# Designing a minibinder against a Rhodobacterales Hint domain protein

The target is a Hedgehog/Intein (Hint) domain-containing protein from Rhodobacterales.

Target sequence: MKDRAMTPQTTTQSDIPGALRPAGITVGTPVLTLDGELPVQFLALGDRVITRNGARVLKAISVQVLRDAAMIRVSASALGHDRPESDVFLAPSQKVLLRDWRAKALYGSETALVEAARLADGEYIRQETVAELRLFTLHFGRDEVIYAGGLELACESATVPA

Starting binder: MPPEIKIDKDITPDELLDVVKEVLDEKAEYLKAFLDENGTLPLEFTVNGKTYSGQVTFVPPDDRGRRLPVTGLRLYRRR

In silico complex, binder last:
Amino acid sequence: MKDRAMTPQTTTQSDIPGALRPAGITVGTPVLTLDGELPVQFLALGDRVITRNGARVLKAISVQVLRDAAMIRVSASALGHDRPESDVFLAPSQKVLLRDWRAKALYGSETALVEAARLADGEYIRQETVAELRLFTLHFGRDEVIYAGGLELACESATVPA
Amino acid sequence: MPPEIKIDKDITPDELLDVVKEVLDEKAEYLKAFLDENGTLPLEFTVNGKTYSGQVTFVPPDDRGRRLPVTGLRLYRRR
């Protein structure tokens, strides 16, 4: 411990308070970086991740173990050609950049950033309970959109403690 | 001041979570009093000579008094 220098008995994902409604991607999801596509669990602080605004330095990583977690399964191409390239799991609060008919029809724009849970249709985009998984959340000190699993996924900014 | 955990090998944040779970599981009862409102504990980590700030998240024990399991780790670069 450097000089710099602080609830209920059982917590499921539904019991996590407020800002802890997790967003993120699961282990094994490839993330596009300047060094190529890397599974998210291999990323480290300082890695240069490709975003819609250029390469950005990864400034914070959160890893969480979730049990009995409600996840959104997105079937291959459910959100457009090769979006995603294969089936992926997203946290319900994870925002996805829409580029298909949903953006214009539902949101009145060419693209829209929407939480995965709001996209559930019961068939190609479905909620699924997963017994245990690891969820990774990436932060760059500003809002960014990364390329992961063939999707464009929002990474929201976070204040890094001094 | 936050507790410090020192690791003398190169590991990823995913692997660091596993180490933290093992180290802190034995101390969970004492650490319970130091958790903030969101169940997090600030820590400092030294990994192969590099220092990081982090926050560890715990799940409270059930009514049977089980130890708090570590459920998450958020890691930042030192400034």

All structures and binding effects described here are predicted by computation, not measured at the bench.

## 1. E4L/P42E/R77K

The first candidate, E4L/P42E/R77K, brings a predicted loss, and the starting design remains the incumbent. Binder Glu4 and Pro42, on the first and second strands, have no steady target contact, while Arg77, on the fourth, only grazes target Leu45 and Lys59. The candidate cannot be placed reliably on the target. So little contact is at stake that a disturbed binder fold is a plausible cause, though no single change can be blamed.

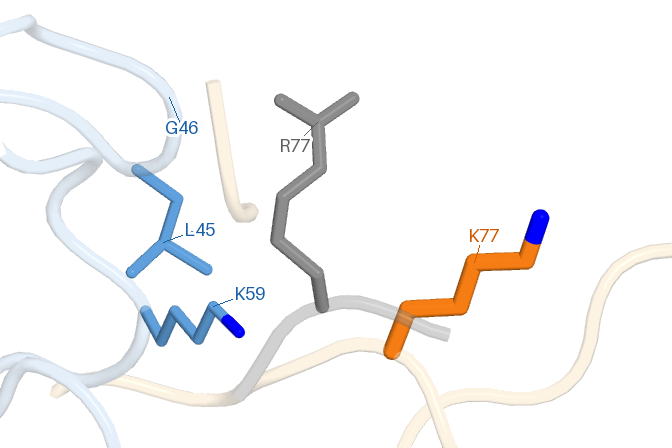
R77K superposed on the earlier pose near target Leu45, Gly46 and Lys59, with the old side chain gray, the new one orange and target residues blue. These views use one predicted model apiece and draw its polar contacts as dashes; some don't hold up in repeat predictions, and the text doesn't count them.

## 2. D62H

With D62H, predicted affinity holds about level, and the incumbent stays. Binder position 62 lies in a loop and makes no steady target contact as either aspartate or histidine. The pose shifts, but the negative charge here appears dispensable.

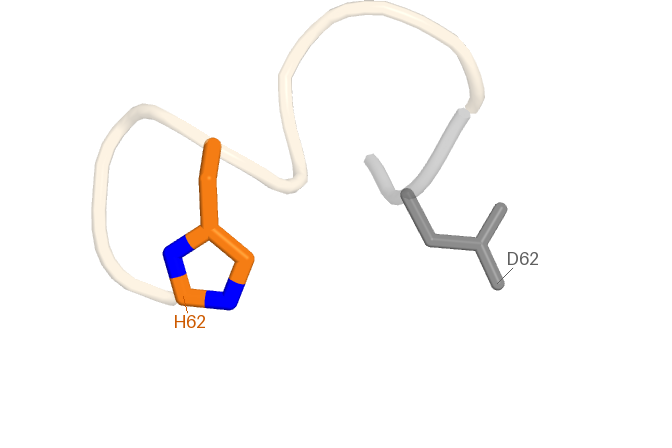
D62H, with no target residue close enough to draw.

## 3. E44Q/L73Q/Y76Q

E44Q/L73Q/Y76Q makes the modelled interaction much weaker and is dropped. Binder Glu44 has no steady target contact, but the other positions belong to the fourth strand, which pairs with a target strand. Leu73 hydrogen-bonds backbone to backbone with target Val63, and Tyr76 packs against target Val160 and Pro161.

No dependable pose remains. Glutamine can make the same backbone bonds, so the likelier trouble is lost hydrophobic bulk, which may hold the strand in place.

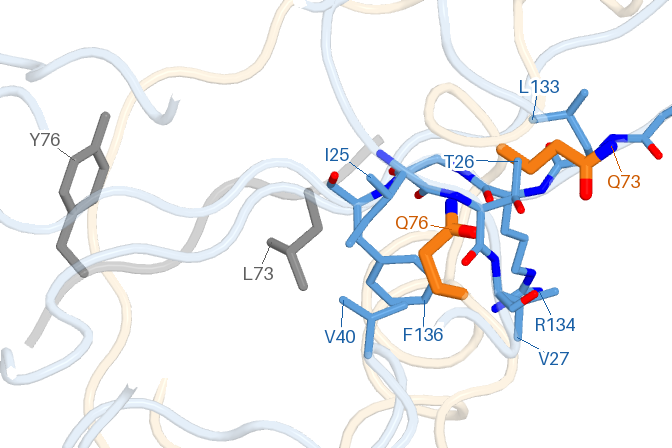
Y76Q and L73Q superposed on the earlier pose, with target residues including Val27, Val40, Arg134 and Phe136.

## 4. D14N

Predicted affinity rises with D14N, and this candidate becomes the incumbent. Binder Asp14, early in the helix, rests against target Gln41 and Phe136 and meets target Arg134 through a backbone hydrogen bond and a salt bridge. In a shifted pose, asparagine keeps the packing and the backbone bond, and replaces the salt bridge with a neutral hydrogen bond.

An amide may be cheaper than a carboxylate to strip of water beside a phenyl ring, particularly as binder Asp18 already offers Arg134 a countercharge.

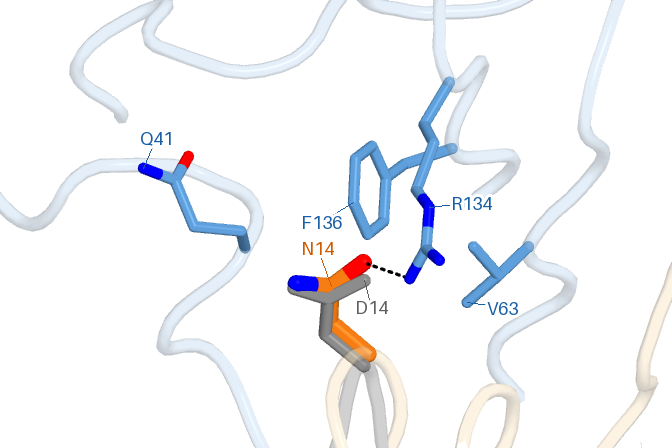
D14N among target Gln41, Val63, Arg134 and Phe136.

## 5. N14T/F58Y/R74L

For N14T/F58Y/R74L the result is a predicted loss, so none of it is kept. Binder Thr14 retains the hydrogen bonds to target Arg134 and the packing on Phe136, but no longer reaches Gln41. Binder Leu74 still lies against target Ser62 but cannot make the arginine's hydrogen bond to the Thr159 backbone. Binder position 58 has no steady target contact either way.

As the pose moves, binder Pro13 leaves target Ala44, while binder Leu68 and Tyr76 pick up target Arg67 and Val160, respectively. A poorer seat for the helix could explain the loss, but the changes cannot be separated.

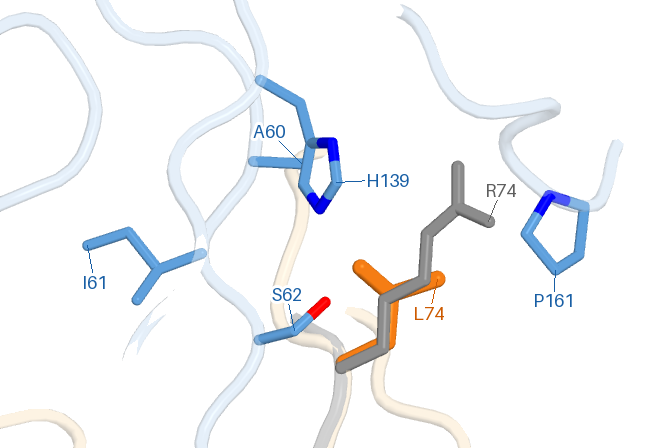
R74L near target Ser62, His139 and Pro161, with the old binder superposed on the new pose.

## 6. L17Q/L73F/R77A

L17Q/L73F/R77A produces a large predicted loss and is discarded. In the incumbent, target Val63 receives both the side chain of binder Leu17, from the helix, and the backbone of binder Leu73. Binder Arg77 only brushes the target.

The candidate has no trustworthy pose. A polar glutamine should suit the valine poorly, and phenylalanine may crowd the space around position 73; either could undo this part of the interface.

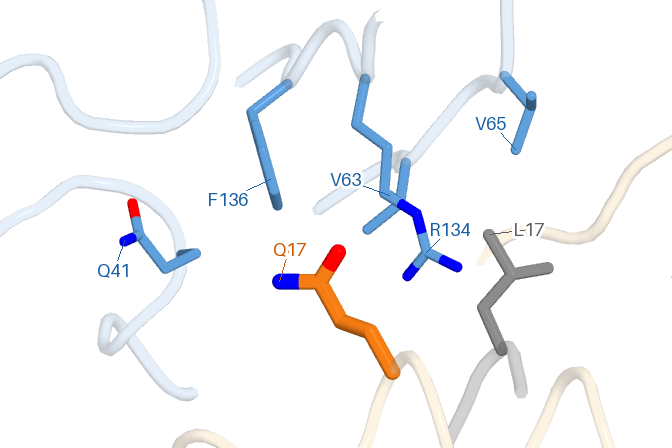
L17Q superposed on the earlier pose near target Val63, Val65, Arg134 and Phe136.

## 7. P69K

The modelled interaction gets stronger with P69K, which joins Asn14 in the new incumbent. Binder position 69, in the loop before the fourth strand, makes no steady target contact before or after. Elsewhere, binder Tyr76 gains packing on target Val160, and binder Lys21 is no longer close to the like charge of target Arg134. Removing proline's backbone constraint may let the strand settle better, but the contacts give no direct explanation.

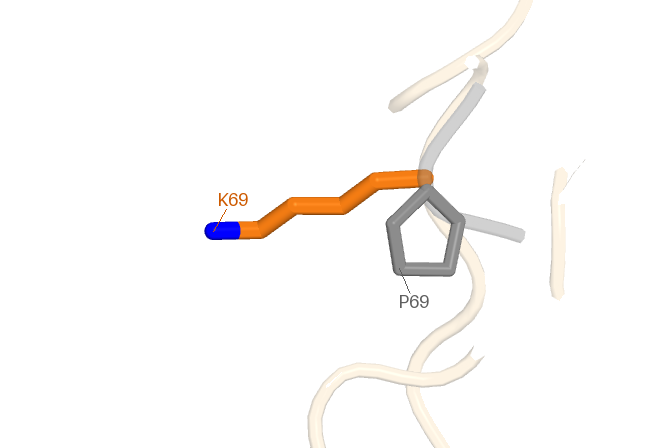
P69K, with no target residue within drawing range.

## 8. L17F

L17F leaves predicted affinity essentially unchanged and is not adopted. Where binder Leu17 touches target Val63, the larger ring also reaches target Val65 and Arg134. However, binder Asn14 loses its backbone hydrogen bond to Arg134. The site seems to accept a bigger hydrophobe, with the extra packing perhaps offset one helical turn away.

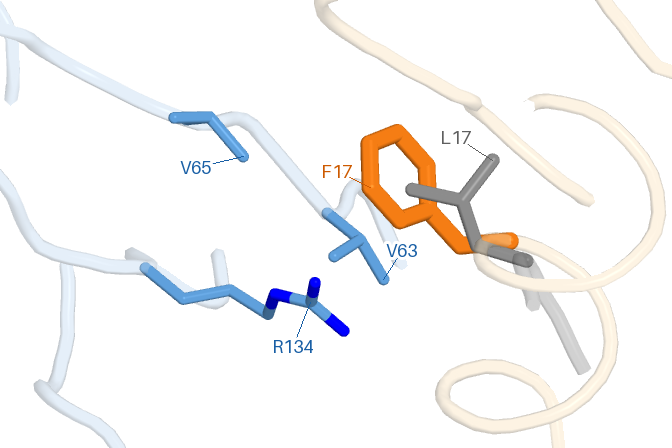
L17F beside target Val63, Val65 and Arg134.

## 9. D62P/L75V/Y76W

D62P/L75V/Y76W gives a predicted gain, and all three changes pass into the incumbent. Binder Pro62 has no steady target contact. Binder Val75, like the leucine before it, packs against target Leu45 and pairs its backbone with target Ile61. Binder Trp76 covers the same target residues as tyrosine did: Ala60, Val160 and Pro161. Binder Lys21 returns to the vicinity of target Arg134.

Since the partners at the changed positions are the same, the benefit may lie in fit or rigidity. Valine favors strands, tryptophan offers a broader face to a nonpolar patch, and proline can stiffen a loop. Any of these could contribute.

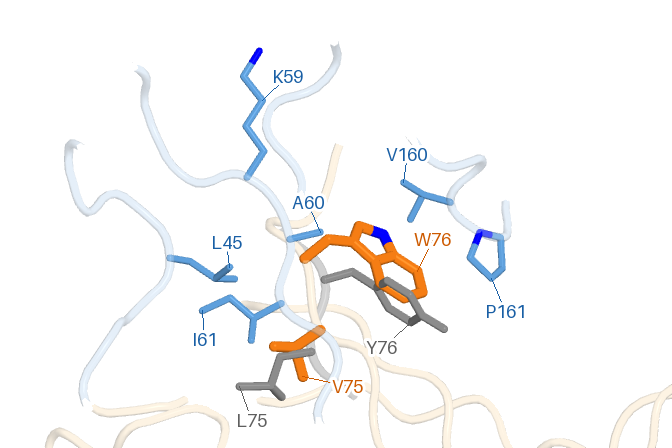
Y76W and L75V with target Leu45, Ala60, Ile61, Val160 and Pro161.

## 10. K6T

K6T makes no appreciable difference to the modelled interaction, and the incumbent stands. Neither lysine nor threonine at this position on the binder's first strand contacts the target steadily. Threonine suits strands, but here it brings only a shifted pose.

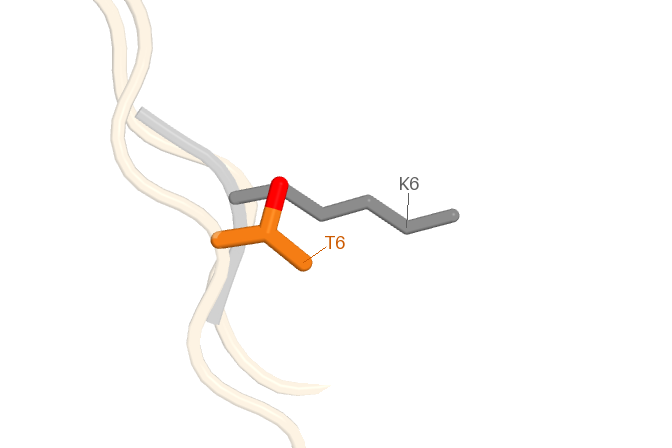
K6T, with no target residue near enough to show.

## 11. A33P

Predicted affinity falls sharply with A33P, and alanine is retained. Binder position 33 has no steady target contact, but it lies within the helix, where proline removes a backbone hydrogen-bond donor and tends to force a kink.

The pose shifts, binder Pro13 loses target Ala44, and the side chain of binder Thr71 loses its hydrogen bond to the target Val65 backbone. Binder Lys21 also moves away from target Arg134. A distorted helix probably carries the damage to the interface.

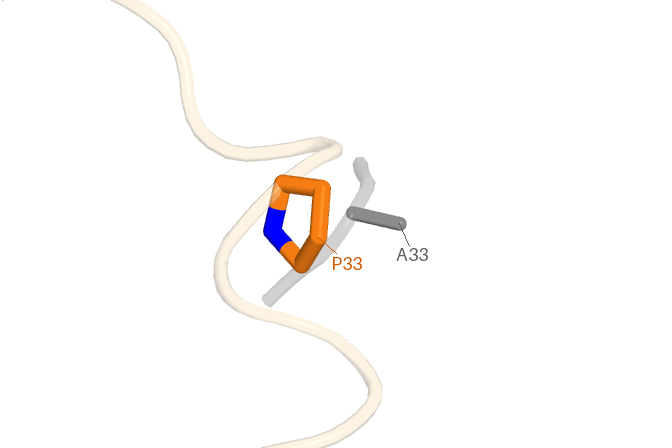
A33P, with the old binder superposed on the new pose and no target residue close enough to draw.

## 12. Y52F/G72K/R74L

The combination Y52F/G72K/R74L is neutral in predicted affinity and is set aside. Binder Phe52, on the third strand, packs against target Leu45 as tyrosine does, so the hydroxyl looks unnecessary. Binder Lys72 lies against target Gln64, which glycine scarcely touches. Binder Leu74 keeps its packing on target Ser62 but gives up hydrogen bonds to that serine and the Thr159 backbone.

Binder Lys21 also draws away from target Arg134. Either the Arg74 bonds are worth little or the other differences compensate.

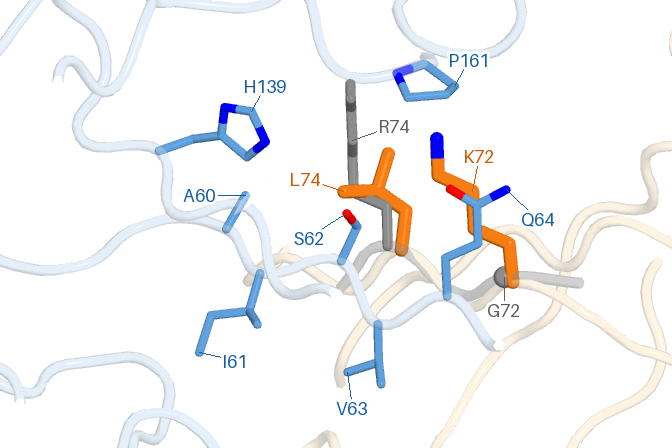
R74L and G72K near target Ser62, Val63, Gln64 and His139.

## 13. K21L

With K21L the modelled interaction gets weaker, so lysine stays. Binder Lys21, on the helix, sits near target Arg134, a seemingly unfavorable pairing of positive charges. Leucine removes that pairing but makes only glancing contact with the arginine. Binder Leu17 gains packing on Arg134, while the binder Thr71 side chain loses its bond to target Val65.

The contacts do not fully explain the loss. Lysine may help the binder itself, perhaps by pairing with acidic residues along the helix.

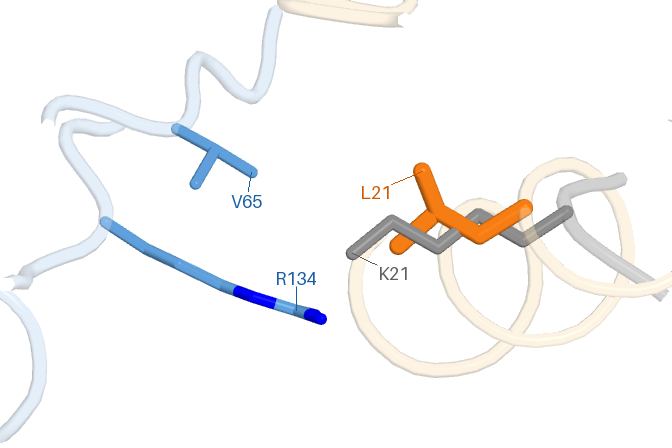
K21L beside target Val65 and Arg134.

## 14. D18Y

D18Y registers a predicted loss and is not carried forward. Binder Asp18, on the helix, forms a salt bridge with target Arg134, whereas tyrosine merely packs against it. The pose shifts, binder Asn14 loses its backbone bond to Arg134, the binder Thr71 side chain releases target Val65, and binder Lys21 moves off the arginine.

With position 14 now neutral, Asp18 is the arginine's remaining salt-bridge partner on the binder, and a ring appears to be a poor substitute.

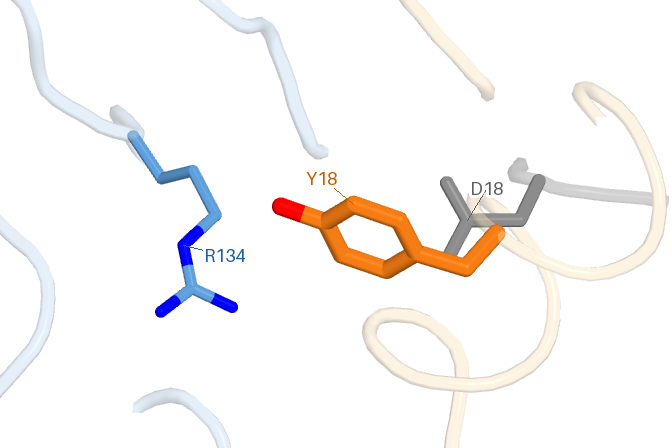
D18Y next to target Arg134.

## 15. L17S/K21R/L73A

Under L17S/K21R/L73A, predicted affinity falls steeply, and the incumbent is kept. No reliable pose emerges. Both binder leucines that meet target Val63, Leu17 by its side chain and Leu73 by its backbone, become much smaller, while binder Arg21 preserves the positive charge that sat near target Arg134. Lost hydrophobic volume where helix and strand meet the target is the likeliest explanation.

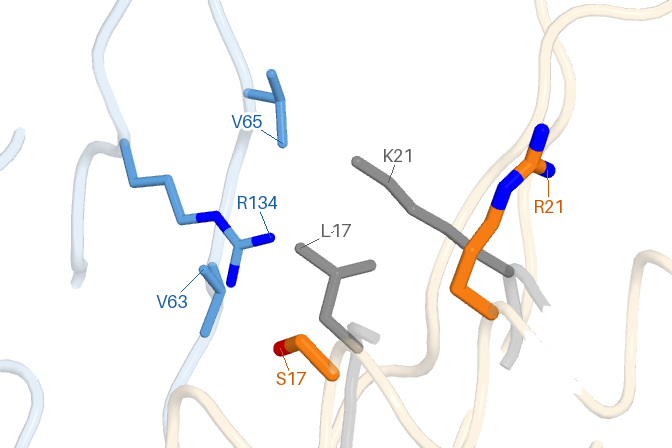
L17S and K21R superposed on the earlier pose near target Val63, Val65 and Arg134.

## 16. L17F/Q55I/R74L

L17F/Q55I/R74L yields neither a predicted gain nor a loss, and the incumbent remains. Binder Phe17 again spreads across target Val63, Val65 and Arg134, and again the backbone bond from binder Asn14 disappears. Binder Leu74 packs on target Ser62 without the arginine's hydrogen bonds, and binder position 55 stays out of steady contact.

The binder's Thr71 side-chain bond to target Val65 also goes, as does the approach of its Lys21 to target Arg134. That R74L is tolerated in a second setting suggests that arginine is optional here.

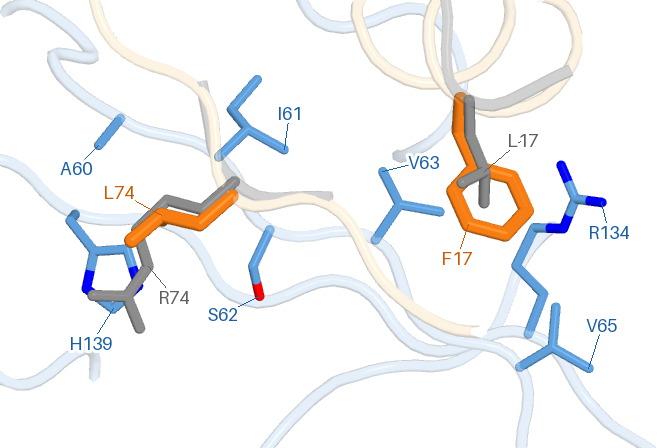
R74L and L17F with target Ser62, Val63, Val65, Arg134 and His139.

## 17. N14I/G72E/L73A

The modelled interaction becomes far weaker with N14I/G72E/L73A, which is dropped. The model finds no convincing pose. Isoleucine at binder position 14 cannot make the side-chain hydrogen bond to target Arg134, binder Glu72 adds a charge near target Val63 and Gln64, and binder Ala73 shrinks the residue paired with Val63.

Every candidate that replaces Leu73 shows a large predicted loss. Its side chain may brace the pairing strand, although it is never changed alone.

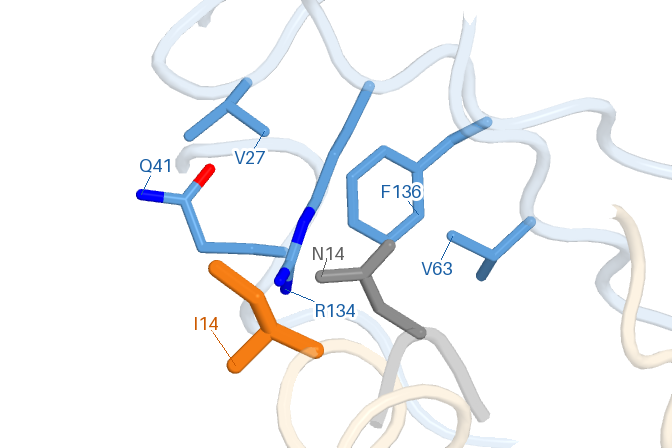
N14I among target Val27, Gln41, Val63, Arg134 and Phe136.

## 18. V59R

Predicted affinity is about the same with V59R, so valine stays. Binder Val59 sits in a loop without steady target contact, whereas arginine reaches target Ala19, packing against it and hydrogen-bonding to its backbone. Binder Leu17 gains contact with target Arg134, and the binder Thr71 side chain loses its bond to target Val65. Tethering a long side chain to a peripheral segment may cost about as much as it returns.

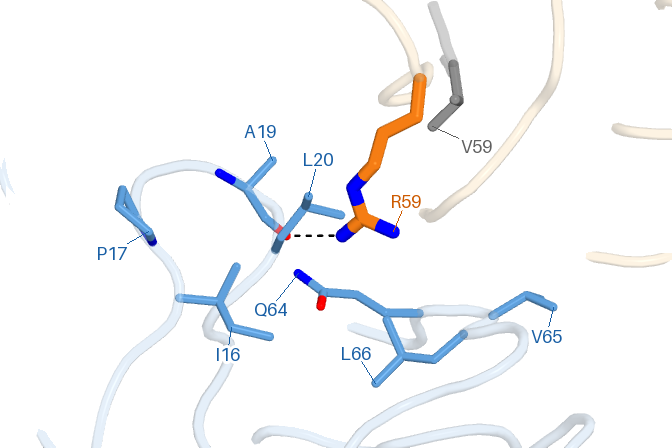
V59R near target Ile16, Pro17, Ala19 and Leu20.

## The resulting design

The best design is candidate 9, which carries D14N/D62P/P69K/L75V/Y76W. It shows a large predicted gain over the start, and its interface is modelled with confidence.

Final binder: MPPEIKIDKDITPNELLDVVKEVLDEKAEYLKAFLDENGTLPLEFTVNGKTYSGQVTFVPPPDRGRRLKVTGLRVWRRR

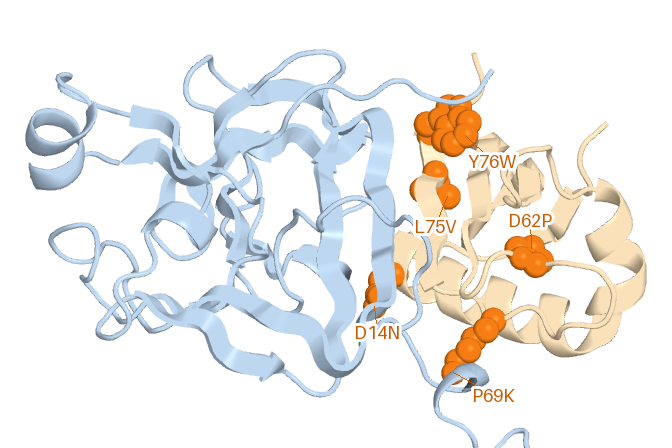
The whole final complex, with the target pale blue, the binder pale orange and the side chains that differ from the start as orange spheres.

## What this target wants

The predictions favor a binder that pairs a strand with the target's and lays a helix alongside. Binder Thr71, Leu73 and Val75 bond backbone to backbone with target Val65, Val63 and Ile61, respectively. Leucine is the safest choice at 73. Nonpolar side chains at binder positions 52 and 75 cover target Leu45, and an aromatic at 76 covers target Ala60, Val160 and Pro161. Binder position 74 appears to accept arginine or leucine.

On the binder's helix, Pro13 packs against target Ala44 and Ile61, and position 17 suits leucine or phenylalanine against target Val63. Around target Arg134, the predictions favor neutral asparagine at binder position 14 and aspartate at 18. They also favor lysine over leucine at 21 and over proline at 69, even though these lysines end up near target Arg134 and Arg67, respectively.

The predictions argue against a proline in the body of the helix, against trading the Asp18 salt bridge for a ring, and, less directly, against small or polar residues at binder positions 17 and 73. Extra contacts alone, as with Phe17 or Arg59, bring no predicted gain.